Q: The target is a retroviral aspartyl protease from Chloroflexota: MGEVVATLGIWAADGSRIENINMRVDTGASFSQLPGKTLRDLGWIPTLPRLRADLVDGTQTTVEVGEVRVRYGEESLTRLFVFGEEDCPKLLGSDTLQGLRLGVDPVNHVLIDIPTHR

The starting binder is a nanobody: QVQLQESGGGLVQAGGSLRLSCAASGRISSIGAVGWFRQAPGKEREFVAAIFWNVRISYDADSVKGRFAISRDNAKNTVYLQMNSLKPEDTAVYYCAAMGPGGNMLLEERYDYWGQGTQVTVSS

Here is the predicted structure of the unmutated complex.
Amino acid sequence: MGEVVATLGIWAADGSRIENINMRVDTGASFSQLPGKTLRDLGWIPTLPRLRADLVDGTQTTVEVGEVRVRYGEESLTRLFVFGEEDCPKLLGSDTLQGLRLGVDPVNHVLIDIPTHR
Amino acid sequence: QVQLQESGGGLVQAGGSLRLSCAASGRISSIGAVGWFRQAPGKEREFVAAIFWNVRISYDADSVKGRFAISRDNAKNTVYLQMNSLKPEDTAVYYCAAMGPGGNMLLEERYDYWGQGTQVTVSS
Repeated sequence: MGEVVATLGIWAADGSRIENINMRVDTGASFSQLPGKTLRDLGWIPTLPRLRADLVDGTQTTVEVGEVRVRYGEESLTRLFVFGEEDCPKLLGSDTLQGLRLGVDPVNHVLIDIPTHR
Repeated sequence: QVQLQESGGGLVQAGGSLRLSCAASGRISSIGAVGWFRQAPGKEREFVAAIFWNVRISYDADSVKGRFAISRDNAKNTVYLQMNSLKPEDTAVYYCAAMGPGGNMLLEERYDYWGQGTQVTVSS
């Protein structure tokens, strides 16, 4: 199965610019993830204290989470991001995909717009 | 609209345990996180613990860390607060609350739906 990669715009927290970042689409990940340094360099901070994360296998770890404003095409919105380790994978998760109304095209391995109802 | 119903409160001796339940009904799809707050007589309401609805990420306040554990059973649309090693200072009305997705679950002002509260009294 080929991976799906998408470019997501990450707003600077002060609104001064957008950094376009290539991310791997991971529909199994609830929150999107970027390296914490990348997000902090754009002015975002993990506004929550370190949170407990319980993995499916029962393993327990901690994560930093904060609000990040993103853009895809003409759409911008704020989503929670995990502020990962410096070498973490850059993941575009299901919470962000659903907020942007995006799905995955399994044939062409790209993101597609999910039509709104009228 | 979301409706929340707390249960499991009561009188317990110091060092004892209780499990609070928060059953959610209504528009479950609107829930992003559920939290527990408490208010002791003469004090302001304070955060106790919260958990996101759709991910296994939670936080316990420092005052209860190691003694209280929040969990959820989404098949039953219910969040639990297991309270162990209870102290008289834990005596309070405990409220469960729910908020929509995409926000900081530690901030009381983000919670739009509140239960009526359940009394926990810890005797010495």

Where do they meet?

A: Mostly along the target's strands and loops. The binder's CDR2 pairs backbone to backbone with target Arg52 and Asp54, while its Ile57 nestles among target Phe31, Leu51, Ala53 and Val63. CDR3 reaches target Leu48, Pro49 and Glu67. Numbering is sequential along each chain, with no antibody scheme. All structures and outcomes here are computed, and none is confirmed by experiment.

Q: Each trial mutates the best binder so far, the parent sequence. Where does arginine 56 to glycine, in CDR2, land relative to it?

A: Below it, by prediction. Arg56 rests against target Asp54, and their backbones share a hydrogen bond. The variant has no reliable placement. Glycine could keep that bond, so lost packing or a floppier strand may be responsible.

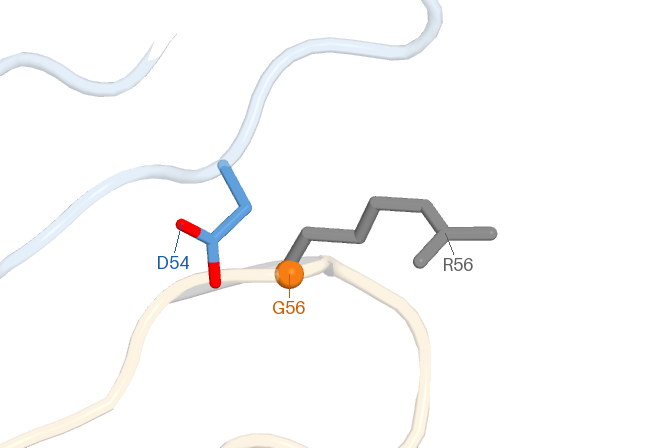
Arginine 56 (gray) to glycine (orange) beside target Asp54 (blue), with the variant overlaid on the parent's pose. These views use one predicted model apiece and draw its polar contacts as dashes; some don't hold up in repeat predictions, and the text doesn't count them.

Q: True or false: glycine 103 to valine, in CDR3, strengthens binding.

A: False; predicted binding weakens. Gly103 only grazes target Leu80, and with valine the binding mode becomes uncertain. A side chain that branches next to the backbone may suit this loop poorly.

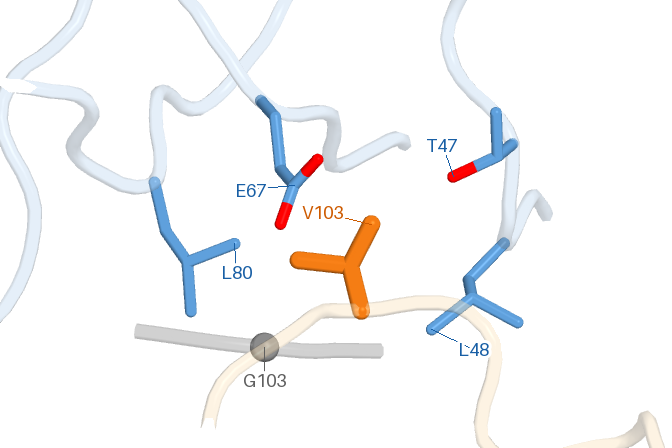
Glycine 103 to valine, with target Thr47, Leu48, Glu67 and Leu80.

Q: True or false: with leucine 106 to arginine, in CDR3, the binder no longer matches the parent sequence.

A: True, it is expected to bind less well. Leu106 lies against target Pro49, whereas the variant finds no convincing fit. Proline's nonpolar ring is probably a poor partner for a charged group.

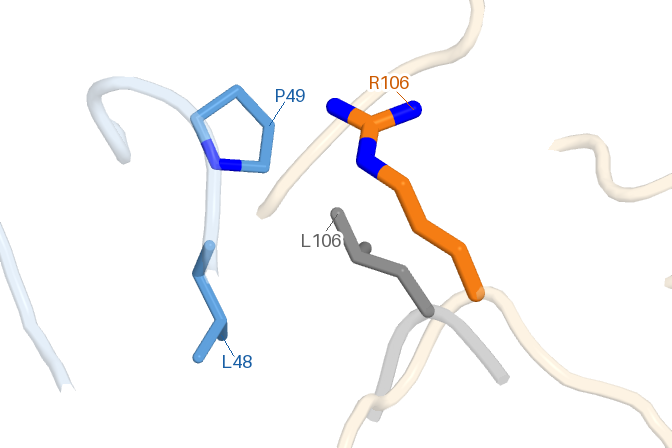
Leucine 106 to arginine, overlaid on the parent's pose, with target Leu48 and Pro49.

Q: What's the verdict on arginine 56 to tyrosine?

A: Unfavourable, with weaker predicted binding. Arginine's contacts with target Asp54 give way to an uncertain arrangement. Since both glycine and tyrosine lose, a positive charge near that aspartate may matter.

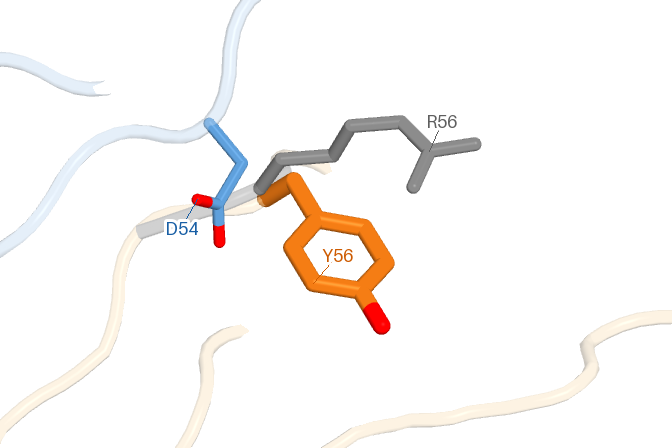
Arginine 56 to tyrosine, beside target Asp54.

Q: Where does serine 58 to glutamate, in CDR2, land?

A: Below the parent sequence in the predictions. Ser58 pairs with the backbone of target Arg52 and also hydrogen-bonds to that residue separately. Glutamate might seem a natural partner for arginine, but the variant cannot be placed reliably, perhaps because the side chain is too long.

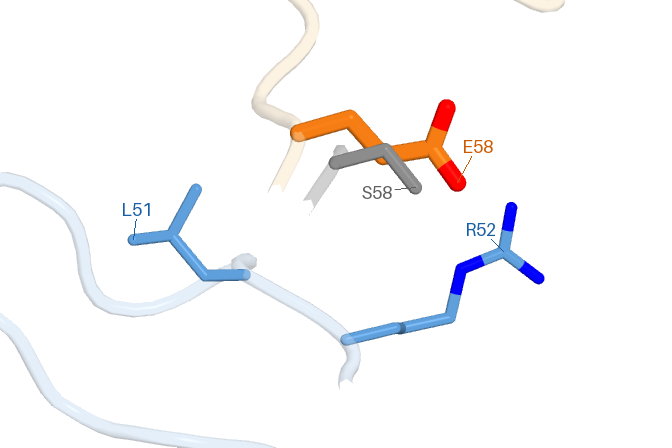
Serine 58 to glutamate, with target Leu51 and Arg52.

Q: True or false: tyrosine 59 to phenylalanine, in CDR2, strengthens binding.

A: False; modelled binding gets weaker. Tyr59 sits against target Pro49 and Leu51, and the variant's position is unresolved. Only the hydroxyl is removed, which suggests that it matters, though the packing contacts don't show why.

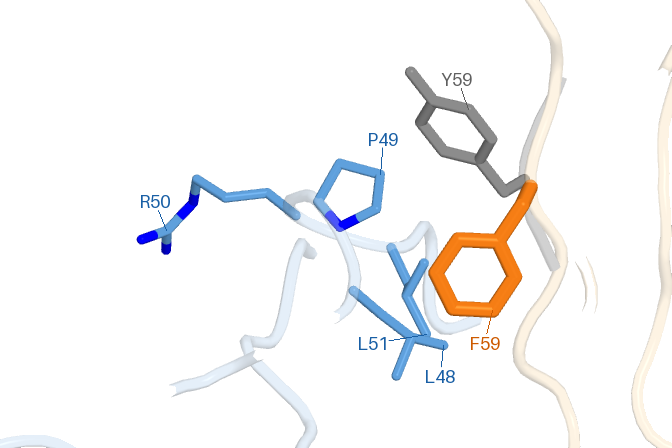
Tyrosine 59 to phenylalanine, overlaid on the parent's pose, with target Leu48, Pro49, Arg50 and Leu51.

Q: True or false: with phenylalanine 52 to tyrosine, in CDR2, the binder falls behind the parent sequence.

A: False; it is predicted to bind better, and Tyr52 is carried forward. Either ring lies against target Phe31 and Leu80, so the contacts don't explain the gain. The hydroxyl may suit the edge of this hydrophobic patch.

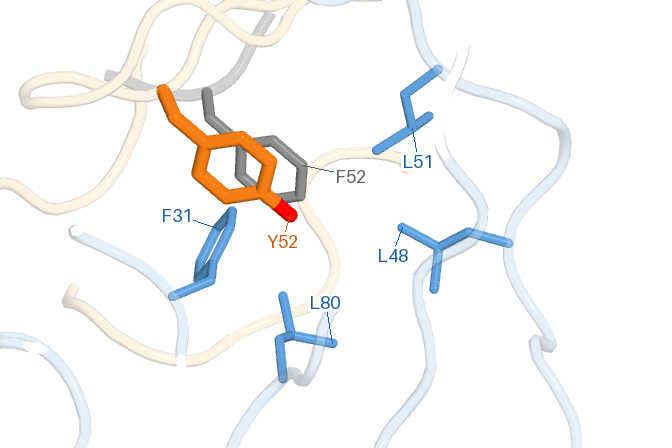
Phenylalanine 52 to tyrosine, with target Phe31, Leu48, Leu51 and Leu80.

Q: What's the verdict on serine 58 to glutamine?

A: Unfavourable, with far weaker predicted binding. Serine hydrogen-bonds to target Arg52, while glutamine yields no dependable complex. It is as long as glutamate but neutral, so charge alone seems unlikely to explain both losses.

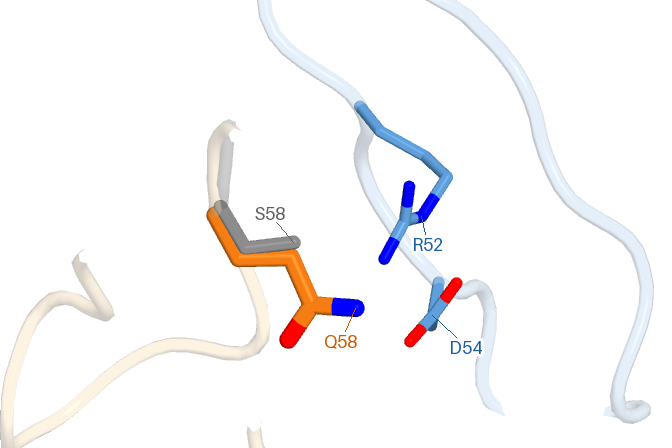
Serine 58 to glutamine, with target Arg52 and Asp54.

Q: Where does glycine 102 to serine, in CDR3, land?

A: Above the parent sequence, as computed, so the mutation stays. Gly102 hydrogen-bonds to target Asp95 through its backbone. Serine also bonds to Asp95, leans on target Arg79 and adds a hydrogen bond to the backbone of target Leu80. These gains from a small polar side chain apparently outweigh a lost hydrogen bond between binder Asn54 and target Ser30.

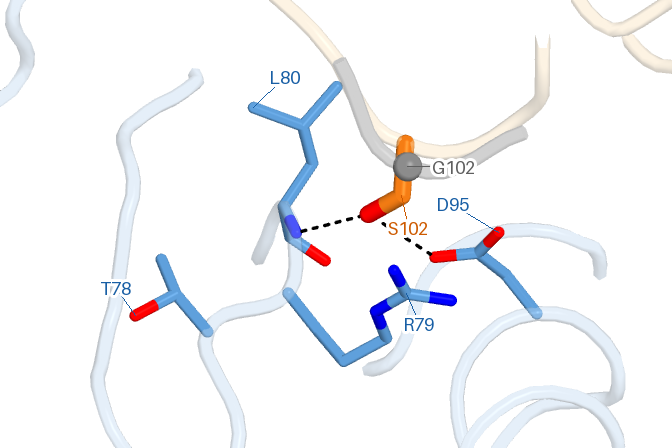
Glycine 102 to serine, with target Thr78, Arg79, Leu80 and Asp95.

Q: True or false: asparagine 104 to tyrosine, in CDR3, strengthens binding.

A: False; predicted binding is much weaker. Asn104 rests on target Leu48. An aromatic ring could in principle suit leucine, but no trustworthy fit emerges, possibly because the loop depends on asparagine's shape.

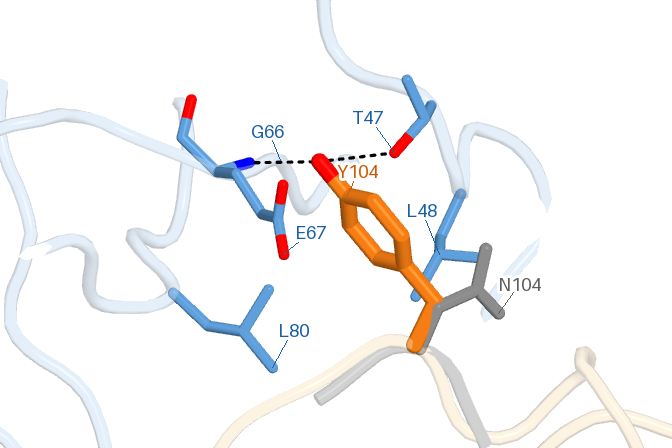
Asparagine 104 to tyrosine, with target Thr47, Leu48, Glu67 and Leu80.

Q: True or false: with valine 55 to leucine, in CDR2, the binder no longer binds as well.

A: True, it binds less well in the model. Leucine keeps valine's contacts with target Ser30 and Phe31, but binder Ser102 loses its packing against target Arg79 and its bond to the Leu80 backbone. The extra bulk may shift the binder enough to disturb CDR3.

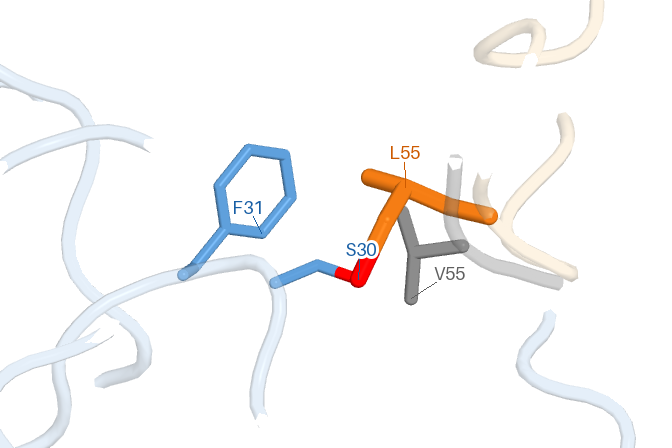
Valine 55 to leucine, with target Ser30 and Phe31.

Q: What's the verdict on tyrosine 59 to arginine?

A: Unfavourable: computed binding drops sharply. Tyrosine covers target Pro49 and Leu51, while arginine leaves the binder's placement in doubt. Together with the phenylalanine result, this suggests that both ring and hydroxyl count.

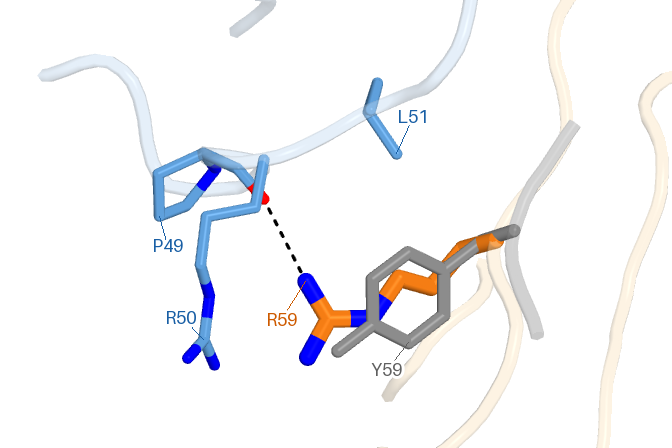
Tyrosine 59 to arginine, with target Pro49, Arg50 and Leu51.

Q: Where does asparagine 104 to threonine land?

A: Far below the parent sequence, by prediction. Asparagine's contact with target Leu48 again gives way to an unsettled complex. Threonine is small and polar, so bulk alone cannot explain both losses here, and the amide itself may matter.

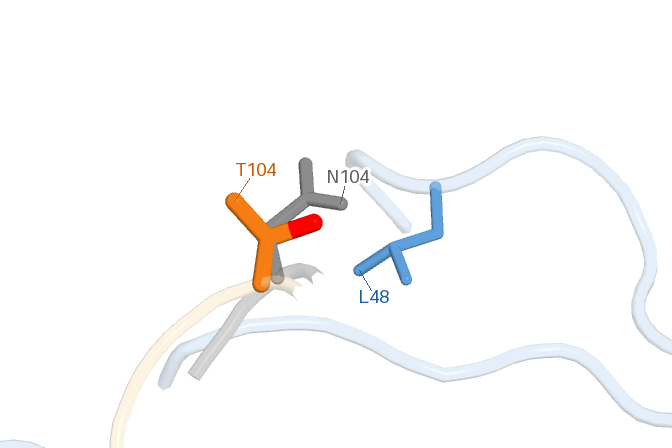
Asparagine 104 to threonine, overlaid on the parent's pose, with target Leu48.

Q: True or false: serine 58 to asparagine strengthens binding.

A: False; binding is expected to be far weaker. Asparagine retains both the backbone pairing and the additional hydrogen bond with target Arg52, so the contacts leave the loss unexplained. Like glutamate and glutamine, it is larger than serine, which hints at limited room.

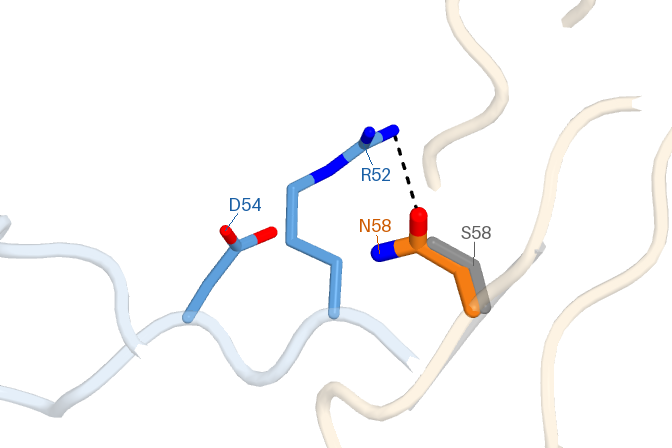
Serine 58 to asparagine, with target Arg52 and Asp54.

Q: True or false: with arginine 110 to histidine, in CDR3, the binder falls short of the parent sequence.

A: True, and by a wide predicted margin. Arg110 forms a salt bridge with target Glu67 in the starting design, though it only brushes it in this parent. Histidine, shorter and mostly neutral, makes no lasting target contact. Binder Tyr52, Val55 and Ser102 also lose their packing against target Leu80, Phe31 and Arg79, respectively, so arginine may help orient the whole interface.

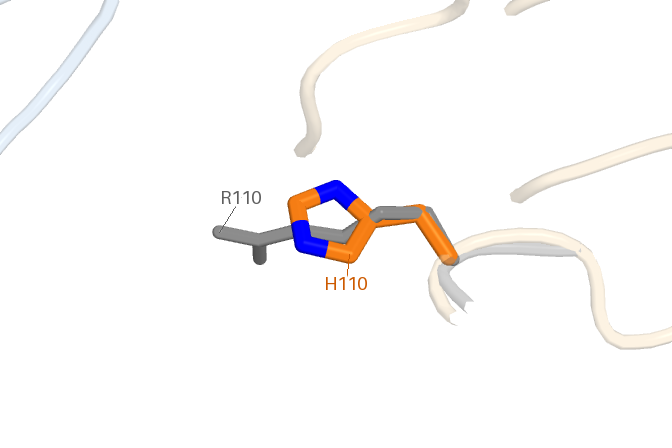
Arginine 110 to histidine, with the parent overlaid on the variant's pose and no target residue near enough to draw.

Q: What's the verdict on glycine 103 to lysine?

A: Favourable: predicted binding improves, and Lys103 is kept. Like glycine, it only skims target Leu80, so the contacts don't account for the gain. Its flexible, unbranched side chain may fit the loop where valine's does not.

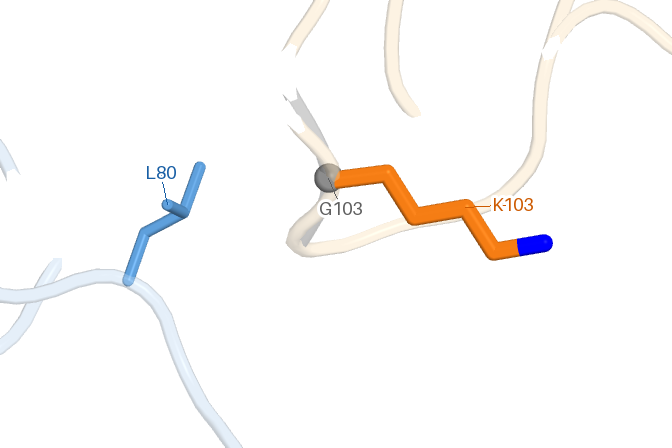
Glycine 103 to lysine, beside target Leu80.

Q: Which design comes out best overall?

A: The one carrying Tyr52, Ser102 and Lys103: QVQLQESGGGLVQAGGSLRLSCAASGRISSIGAVGWFRQAPGKEREFVAAIYWNVRISYDADSVKGRFAISRDNAKNTVYLQMNSLKPEDTAVYYCAAMGPSKNMLLEERYDYWGQGTQVTVSS

It is predicted to bind far better than the starting design, with a confidently modelled interface.

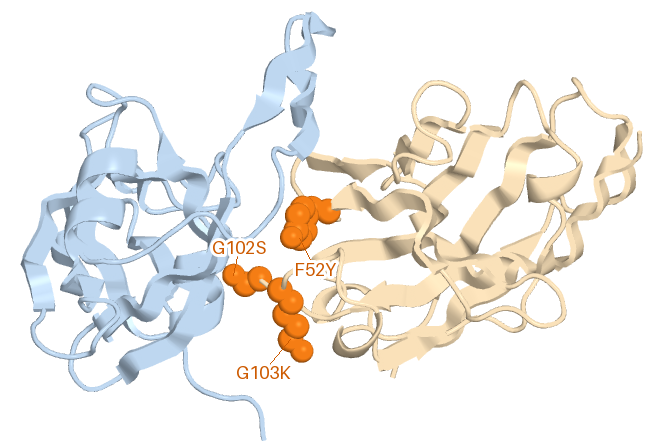
The whole final complex, with the target pale blue, the binder pale orange and the mutated side chains as orange spheres.

Q: What does this target want from a binder?

A: The predictions favour a CDR2 strand paired with target Arg52 and Asp54, with arginine at binder position 56, a small serine at 58 and framework Asp60 forming a salt bridge to target Arg52. Binder Tyr52, Val55, Ile57 and Tyr59 cover the hydrophobic surface around target Phe31, Pro49, Leu51 and Leu80, with tyrosine preferred over phenylalanine at both aromatic positions.

In CDR3, they favour a small hydroxyl side chain at 102, hydrogen-bonding to target Arg79, Asp95 and the Leu80 backbone, and lysine at 103. Binder Asn104 rests on target Leu48, nonpolar Leu106 on target Pro49, and the long, positive Arg110 pairs with target Glu67.

They disfavour enlarging binder positions 55 or 58, putting valine at 103 or arginine at 59 or 106, and giving up Arg56, Asn104 or Arg110. Even a mutation that preserves its local contacts can weaken predicted binding.